User: The target is the BclA C-terminal domain-containing protein from Sporolactobacillaceae.

Target sequence: MVDLAVTGTPIPLPLTAPILVTECVRISPTGGLIVQEAGDYLIQFTASVLVVSATGGLSVYADSRFLGNAGPLSALGLANFAQIVRLKEGDLIQVVAEGPIAAGVLGQGTLTVARLG

Starting minibinder: GPPVYEEDPRDPDALRRVIARKREEIAAYERRYAEAARDPNTPEIILLFLLAIIAHNRQHLATLEAFLEAMGDKGIPPPVILRMPPFDLDDLLQ

Structure prediction before any mutation:
Amino acid sequence: MVDLAVTGTPIPLPLTAPILVTECVRISPTGGLIVQEAGDYLIQFTASVLVVSATGGLSVYADSRFLGNAGPLSALGLANFAQIVRLKEGDLIQVVAEGPIAAGVLGQGTLTVARLG
Amino acid sequence: GPPVYEEDPRDPDALRRVIARKREEIAAYERRYAEAARDPNTPEIILLFLLAIIAHNRQHLATLEAFLEAMGDKGIPPPVILRMPPFDLDDLLQ
């Protein structure tokens, strides 16, 4: 369970536990997935979120490229993101908690990625 | 905490086992919600958080079922699935 109180430095989510991992990616020790082959990828993220007050959120990146938010964080909900995006070898797919988030908890979160071509 | 179940993506039944485990987890969370909801001392915020956990898992299950169908019918490669480390829900409910 991840504390989502974010007032300063963004916090990368610890997406490190494999369920299924293929050769097109590697797990980053800081959380997320490192692309091993250039291609078109479907990136999907879902999480259970409990937030008291926030104007920030959960942001999805490929390296420094902002891909989008996993939806607006309100009082309680499901964080959700899905995009098809072209990625390069070495890109780090990462989900980052970015402030301001006054108080919150992220319970469970799952990053699902498929290479389409 | 809960056991780690990494599957071999080359096994054609790997995603089916992931889906089966997720269905069992959802059923277990639904039972825990029902028990917590009957206890008048359970804080409302805990009940709402359990519902969020159930909703997250149901959405992920639907995604995995769609991938299973696409793999068989359309030759789409298996998905990569990575999660946050598990937490002990009993710590939340104490």

Model: Every structure and binding outcome discussed here is a computational prediction, not a measurement.

User: The first step is L48V, in the binder's second helix, where Leu48 rests against target Leu76. Does it damage binding?

Model: It doesn't; predicted binding is stable. Val48 only grazes target Leu50 and Ala75, suggesting that the Leu76 contact matters little. The starting design remains the current lead.

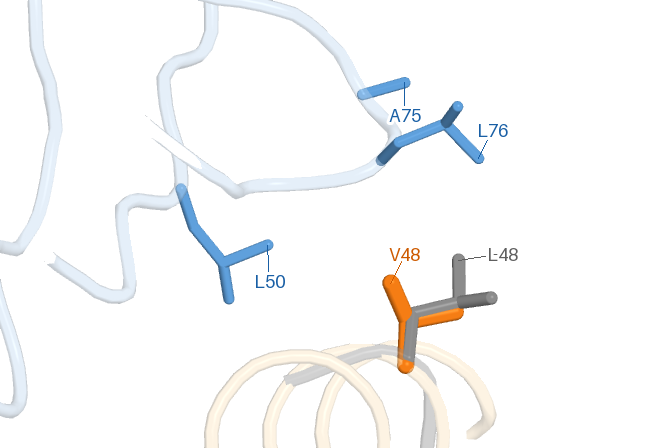
L48V beside target Leu50, Ala75 and Leu76, with the old side chain gray, the new one orange and target residues blue. Throughout, dashed lines are the polar contacts of just the one model drawn; only those that persist from model to model count as bonds in the text.

User: In the same helix, Gln59 touches target Thr46 and Leu78 and hydrogen-bonds to Asn80. Is the Q59E variant a stronger or weaker binder?

Model: Neither; it is predicted to bind equivalently and is not kept. Glutamate has much the same shape and preserves those contacts, which probably explains the tolerance.

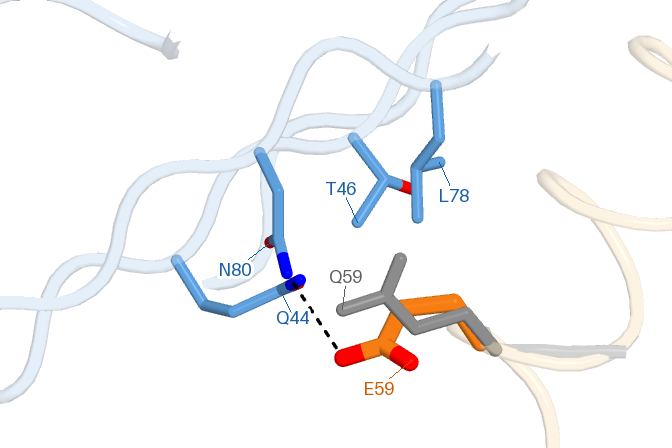
Q59E with target Gln44, Thr46, Leu78 and Asn80.

User: Leu82, on the binder's strand, nestles among target Leu15 to Pro18, Ile27, Gly32 and Leu33, with a backbone hydrogen bond to Leu111. What's the verdict on L82A?

Model: Unfavourable, with weaker predicted binding, so it is dropped. Ala82 keeps the backbone bond but otherwise reaches only target Ile27 and Leu33. A methyl group probably leaves this hydrophobic pocket underfilled.

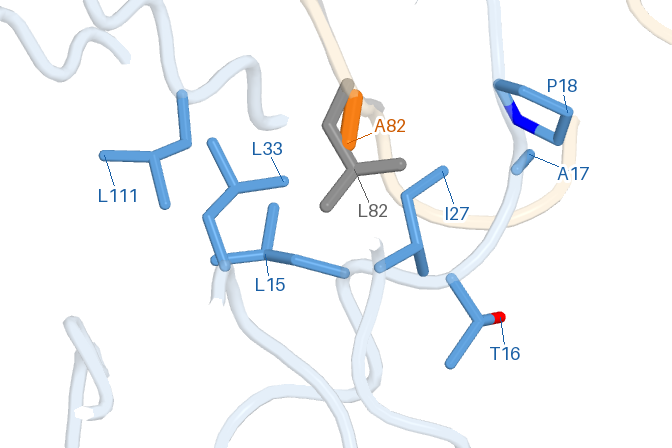
L82A among target Leu15 to Pro18, Ile27, Leu33 and Leu111.

User: The binder's loop residue Glu7 makes a backbone hydrogen bond with target Ile19 and touches Leu20, which its first-helix Leu15 also brushes. Does E7L+L15Y lose or gain affinity?

Model: It loses a great deal of predicted affinity and is discarded. Both new side chains contact target Leu20, but the bond to Ile19 disappears. That may reflect a displaced loop, though neither substitution can be blamed individually.

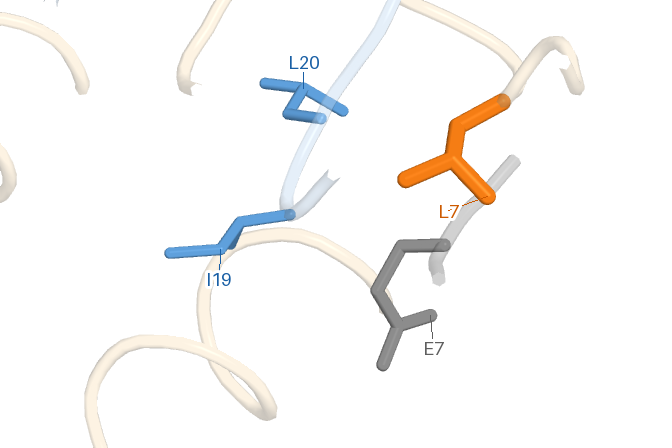
E7L near target Ile19 and Leu20, with the old binder overlaid on the new pose.

User: Pro77, in the loop before the binder's strand, hardly reaches target Arg115. Does P77Y outperform the current lead?

Model: No; predicted performance is on par, and proline stays. Tyr77 forms a backbone hydrogen bond with target Arg115 and lies along Arg115 to Gly117. Losses elsewhere, including binder Gln59's hydrogen bond to target Asn80, may offset this.

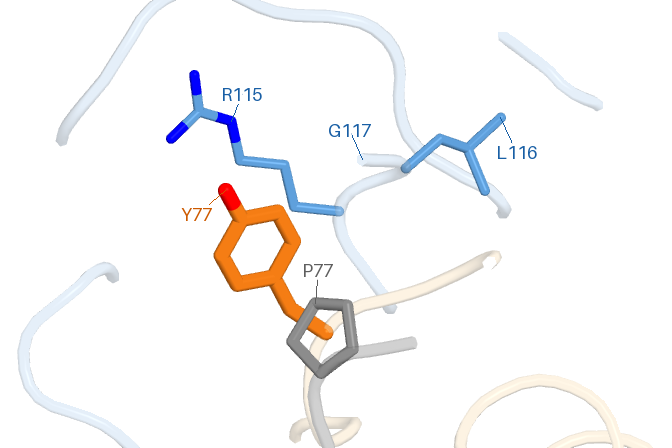
P77Y beside target Arg115, Leu116 and Gly117.

User: Back to binder Leu82, in the pocket lined by target Leu15, Ile27 and Leu33. How would L82V change the interaction?

Model: It is predicted to strengthen it, and this becomes the current lead. Val82 touches target Leu15, Ala17, Ile27, Leu33 and Leu111 and retains the backbone bond. Valine's branched shape favours strands, and it plausibly fills the pocket better than alanine while fitting more easily than leucine.

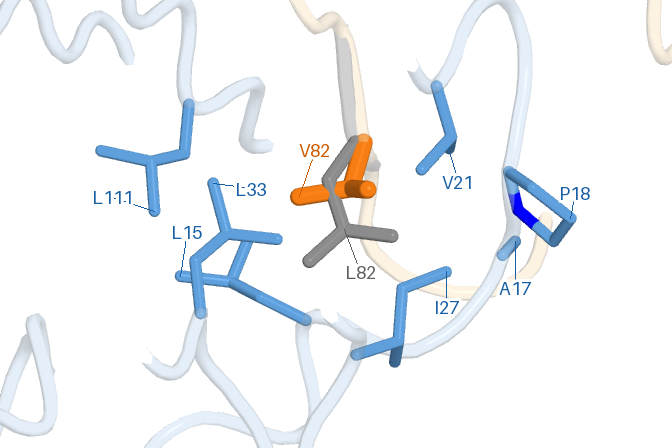
L82V among target Leu15, Ala17, Pro18, Val21, Ile27, Leu33 and Leu111.

User: Phe67, on the binder's second helix, covers target Leu42, Thr112 and Ala114. Does F67L damage binding?

Model: It doesn't; predicted binding improves, and Leu67 joins Val82 in the current lead. It keeps target Leu42 and Ala114 but lets go of Thr112, while binder His60 gains contact with target Thr46. A smaller hydrophobic group may let the helix settle more comfortably against the sheet.

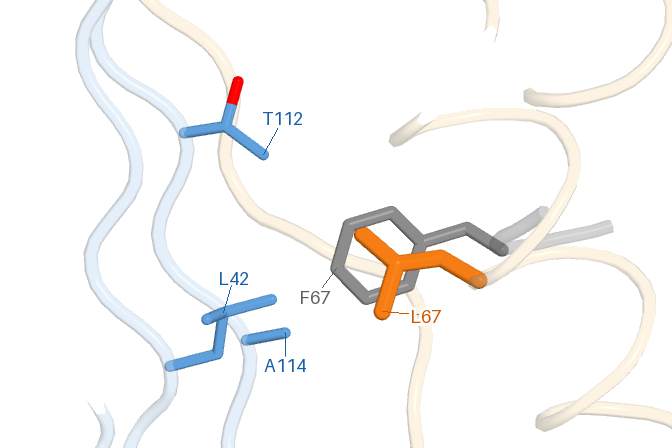
F67L with target Leu42, Thr112 and Ala114.

User: Binder Ile81 pairs its backbone with target Ile19 and Leu20 and touches their side chains, while loop residue Phe87 meets target Met1 and Gly107. Is I81L+F87L stronger or weaker than the current lead?

Model: Weaker, by prediction, so it is set aside. The old contacts persist, with Leu81 adding target Thr112 and Leu87 adding Gln108, so local contacts don't explain the drop. Leucine's lower preference for strands could matter at 81, but the two substitutions aren't separated.

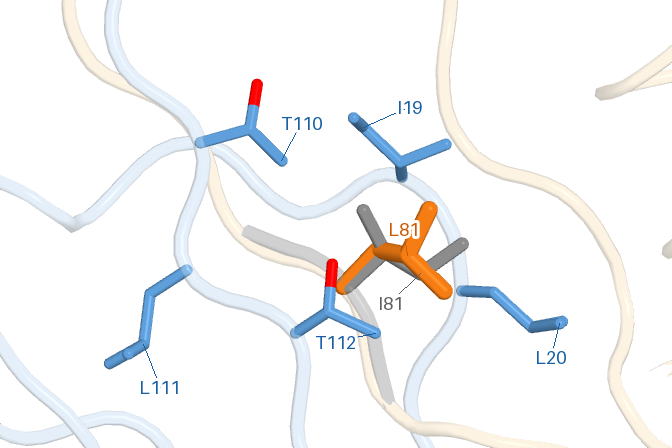
I81L with target Ile19, Leu20 and Thr110 to Thr112.

User: Binder Glu7 has its backbone bond to target Ile19, and Val82 sits in the pocket by target Leu15, Ala17 and Ile27. What's the verdict on E7H+V82P?

Model: Strongly unfavourable, with far weaker predicted binding; the current lead stands. His7 loses the bond and merely skims target Ile19. Pro82 still bonds to target Leu111 but leaves Ala17. Proline suits strands poorly, and the Ile19 bond also vanishes in E7L+L15Y, so either substitution could be responsible.

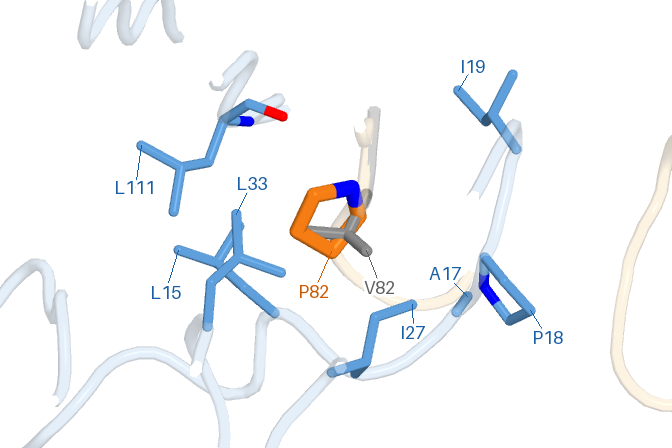
V82P among target Leu15, Ala17 to Ile19, Ile27, Leu33 and Leu111.

User: Arg83, on the binder's strand, makes backbone hydrogen bonds with target Thr16 and Ala17 and leans on Ile19. Does R83A lose or gain affinity?

Model: Neither gain nor loss is predicted, and arginine stays. Ala83 retains all these contacts, suggesting that the backbone does the work here.

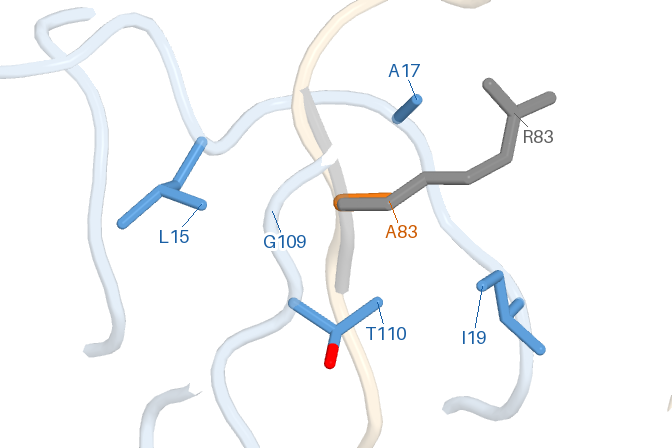
R83A near target Leu15, Ala17, Ile19, Gly109 and Thr110.

User: Binder Ile81 runs alongside target Ile19 and Leu20. Does I81V outperform the current lead?

Model: No; the two are predicted to be on par, so Ile81 remains. Valine preserves the backbone bonds and side-chain contacts with both target residues. It shares isoleucine's branching next to the backbone, and the missing methyl group seems dispensable.

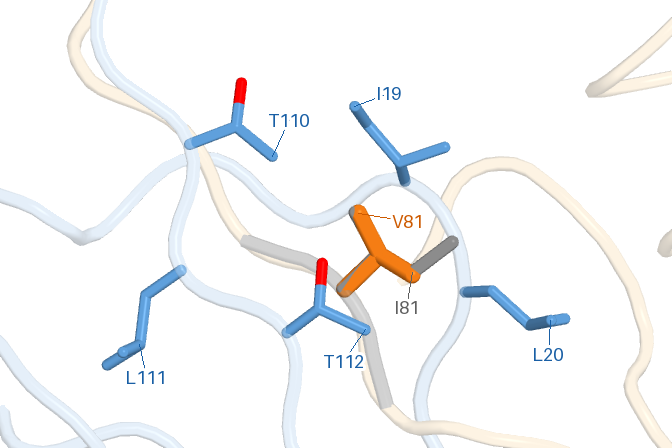
I81V with target Ile19, Leu20 and Thr110 to Thr112.

User: The binder's second-helix Ala52 touches target Ser48 and Gly77. Met84, just past its strand, contacts target Val2, Leu13 to Leu15, Leu106, Gln108 and Gly109, with a backbone bond to Gly109. How would A52G+M84L change the interaction?

Model: It is expected to strengthen it, and both substitutions enter the current lead. Gly52 has only faint contact with the target. Leu84 keeps the backbone bond and sits more compactly against target Pro14, Leu15, Leu106 and Gly109, while binder Gln59 and Thr63 gain hydrogen bonds to target Gln44. Leucine may fit more snugly, or glycine may let the helix shift; the credit can't be divided.

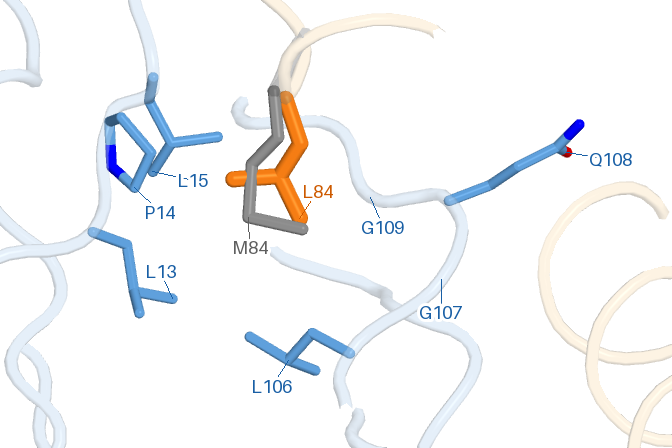
M84L among target Leu13 to Leu15 and Leu106 to Gly109.

User: The binder's loop residue Ile76 rests on target Leu116. Does I76V damage binding?

Model: It doesn't; modelled binding holds steady, and the current lead is unchanged. Val76 only brushes target Arg115 and Leu116, so this peripheral contact probably contributes little.

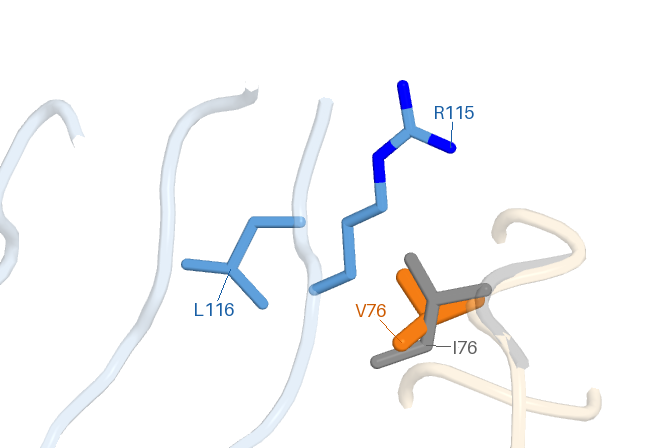
I76V beside target Arg115 and Leu116.

User: Binder Arg83 bonds through its backbone to target Thr16 and Ala17 and touches Ala17 and Ile19. Is R83D a stronger or weaker binder?

Model: Neither; predicted binding is equivalent, so it isn't adopted. Asp83 keeps the backbone bonds and the contact with target Ile19, and adds a hydrogen bond to Thr110. Even reversing the charge is tolerated, again pointing to the backbone.

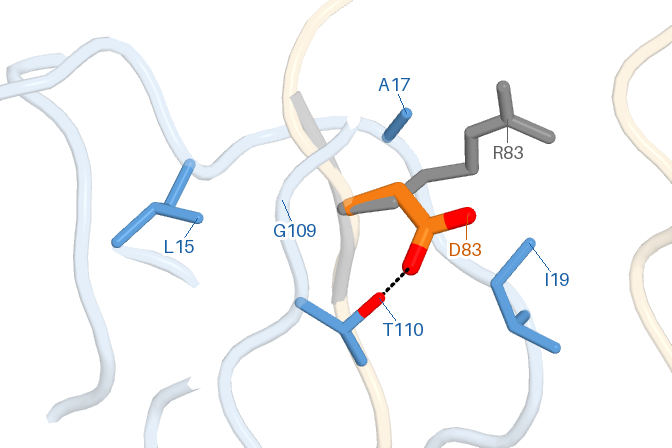
R83D near target Leu15, Ala17, Ile19, Gly109 and Thr110.

User: Binder Phe87 lies against target Met1, Gly107 and Gln108, and Leu92, in its third helix, just reaches Met1. What's the verdict on F87W+L92E?

Model: Neutral. Predicted binding is unchanged, and neither is kept. Trp87 holds the same contacts and adds a hydrogen bond to the backbone of target Gly107, while Glu92 settles against Met1. These additions may be too exposed to water to pay off.

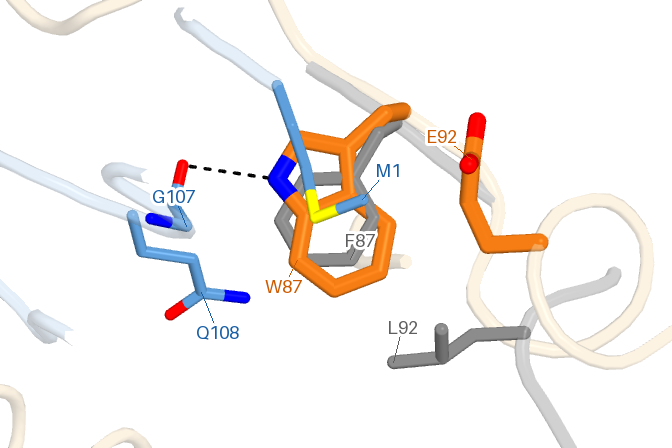
F87W+L92E with target Met1, Gly107 and Gln108.

User: Val4, in the binder's opening loop, has no consistent contact with the target. Does V4I lose or gain affinity?

Model: Neither, according to the prediction, and valine stays. Ile4 skims target Ala17 and Pro18, probably too lightly to matter.

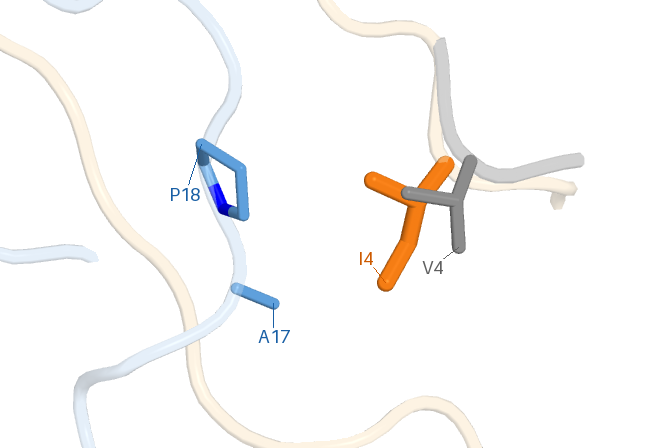
V4I near target Ala17 and Pro18.

User: In the current lead, Leu48 only grazes target Ala75 and Leu76. Does L48F outperform it?

Model: No; it is predicted to perform on par and is not carried forward. Phe48 makes firmer contact with target Leu76, but with valine also neutral, side-chain size seems unimportant at this edge.

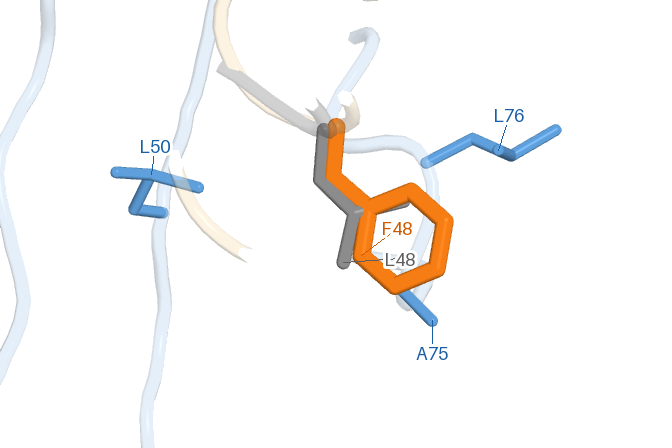
L48F beside target Leu50, Ala75 and Leu76.

User: Binder Arg83 pairs with target Thr16 and Ala17 and lies against Ile19. How would R83I change the interaction?

Model: It likely wouldn't change predicted binding, so Arg83 remains. Ile83 keeps those contacts and also touches target Thr110. Basic, small, acidic and branched hydrophobic residues all fare alike, presumably because each preserves the backbone pairing.

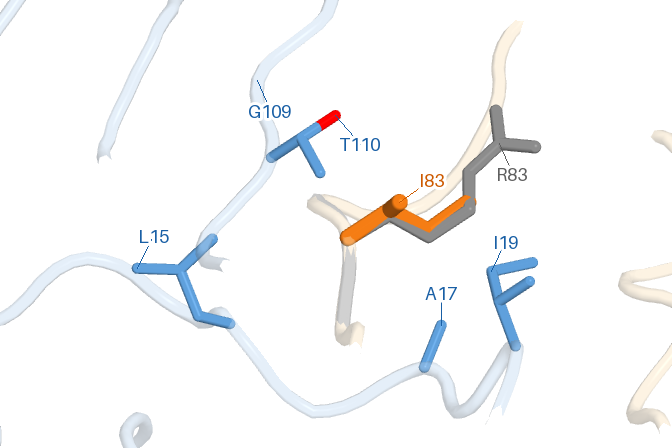
R83I near target Leu15, Ala17, Ile19, Gly109 and Thr110.

User: Binder Phe87 contacts target Met1, Gly107 and Gln108. Does F87N damage binding?

Model: It doesn't; computed binding is stable, and the current lead stands. Asn87 still touches target Met1 and trades the other contacts for a hydrogen bond to the backbone of Gly107. An aromatic ring appears unnecessary here.

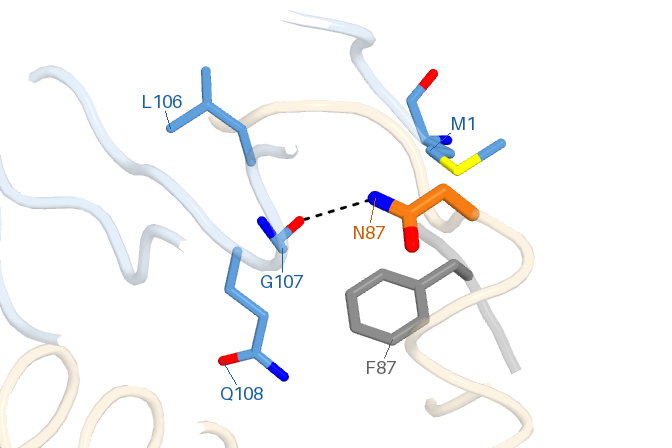
F87N with target Met1 and Leu106 to Gln108.

User: Which design comes out best overall?

Model: The one carrying A52G+F67L+L82V+M84L. It is predicted to bind far better than the starting design, with a confidently modelled interface.

Final sequence: GPPVYEEDPRDPDALRRVIARKREEIAAYERRYAEAARDPNTPEIILLFLLGIIAHNRQHLATLEALLEAMGDKGIPPPVIVRLPPFDLDDLLQ

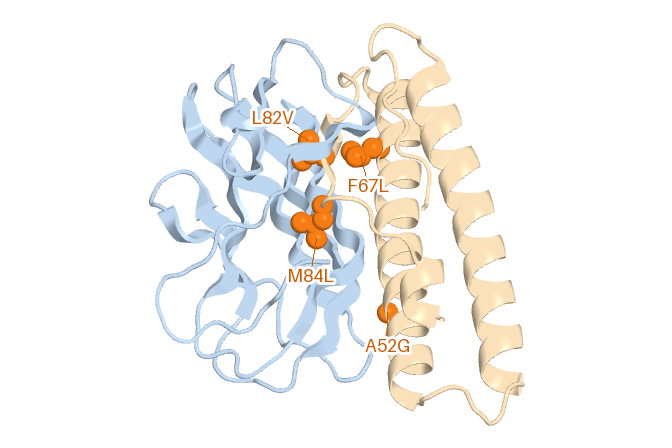
The final complex, with the target pale blue, the binder pale orange and the side chains that differ from the start as orange spheres.

User: What does this target want from a binder?

Model: The predictions favour a strand, binder residues 80 to 83 continuing into Leu84, whose backbone pairs with target Thr16, Ala17, Ile19 and Leu20 on one side and Gly109, Leu111 and Val113 on the other. Valine does best of the residues tried at 82, in the pocket of target Leu15, Ile27 and Leu33. Isoleucine or valine suits 81, while 83 accepts varied side chains.

Beside the strand, the binder's second helix lies across the target's sheet. Its His56, Asn57, Gln59, His60 and Thr63 supply hydrogen bonds to target Gln44, Thr46, Gln108 and Thr112, although only position 59 is varied. Leucine is favoured over phenylalanine at 67, and Leu84 is favoured in combination with Gly52.

The predictions argue against shrinking binder position 82 to alanine or combining leucines at 81 and 87. They also counsel caution with proline in the strand and with losing Glu7's backbone bond to target Ile19, though both warnings come from paired substitutions. Extra contacts at the margins, from binder positions 4, 48, 77, 87 and 92, bring no predicted gain.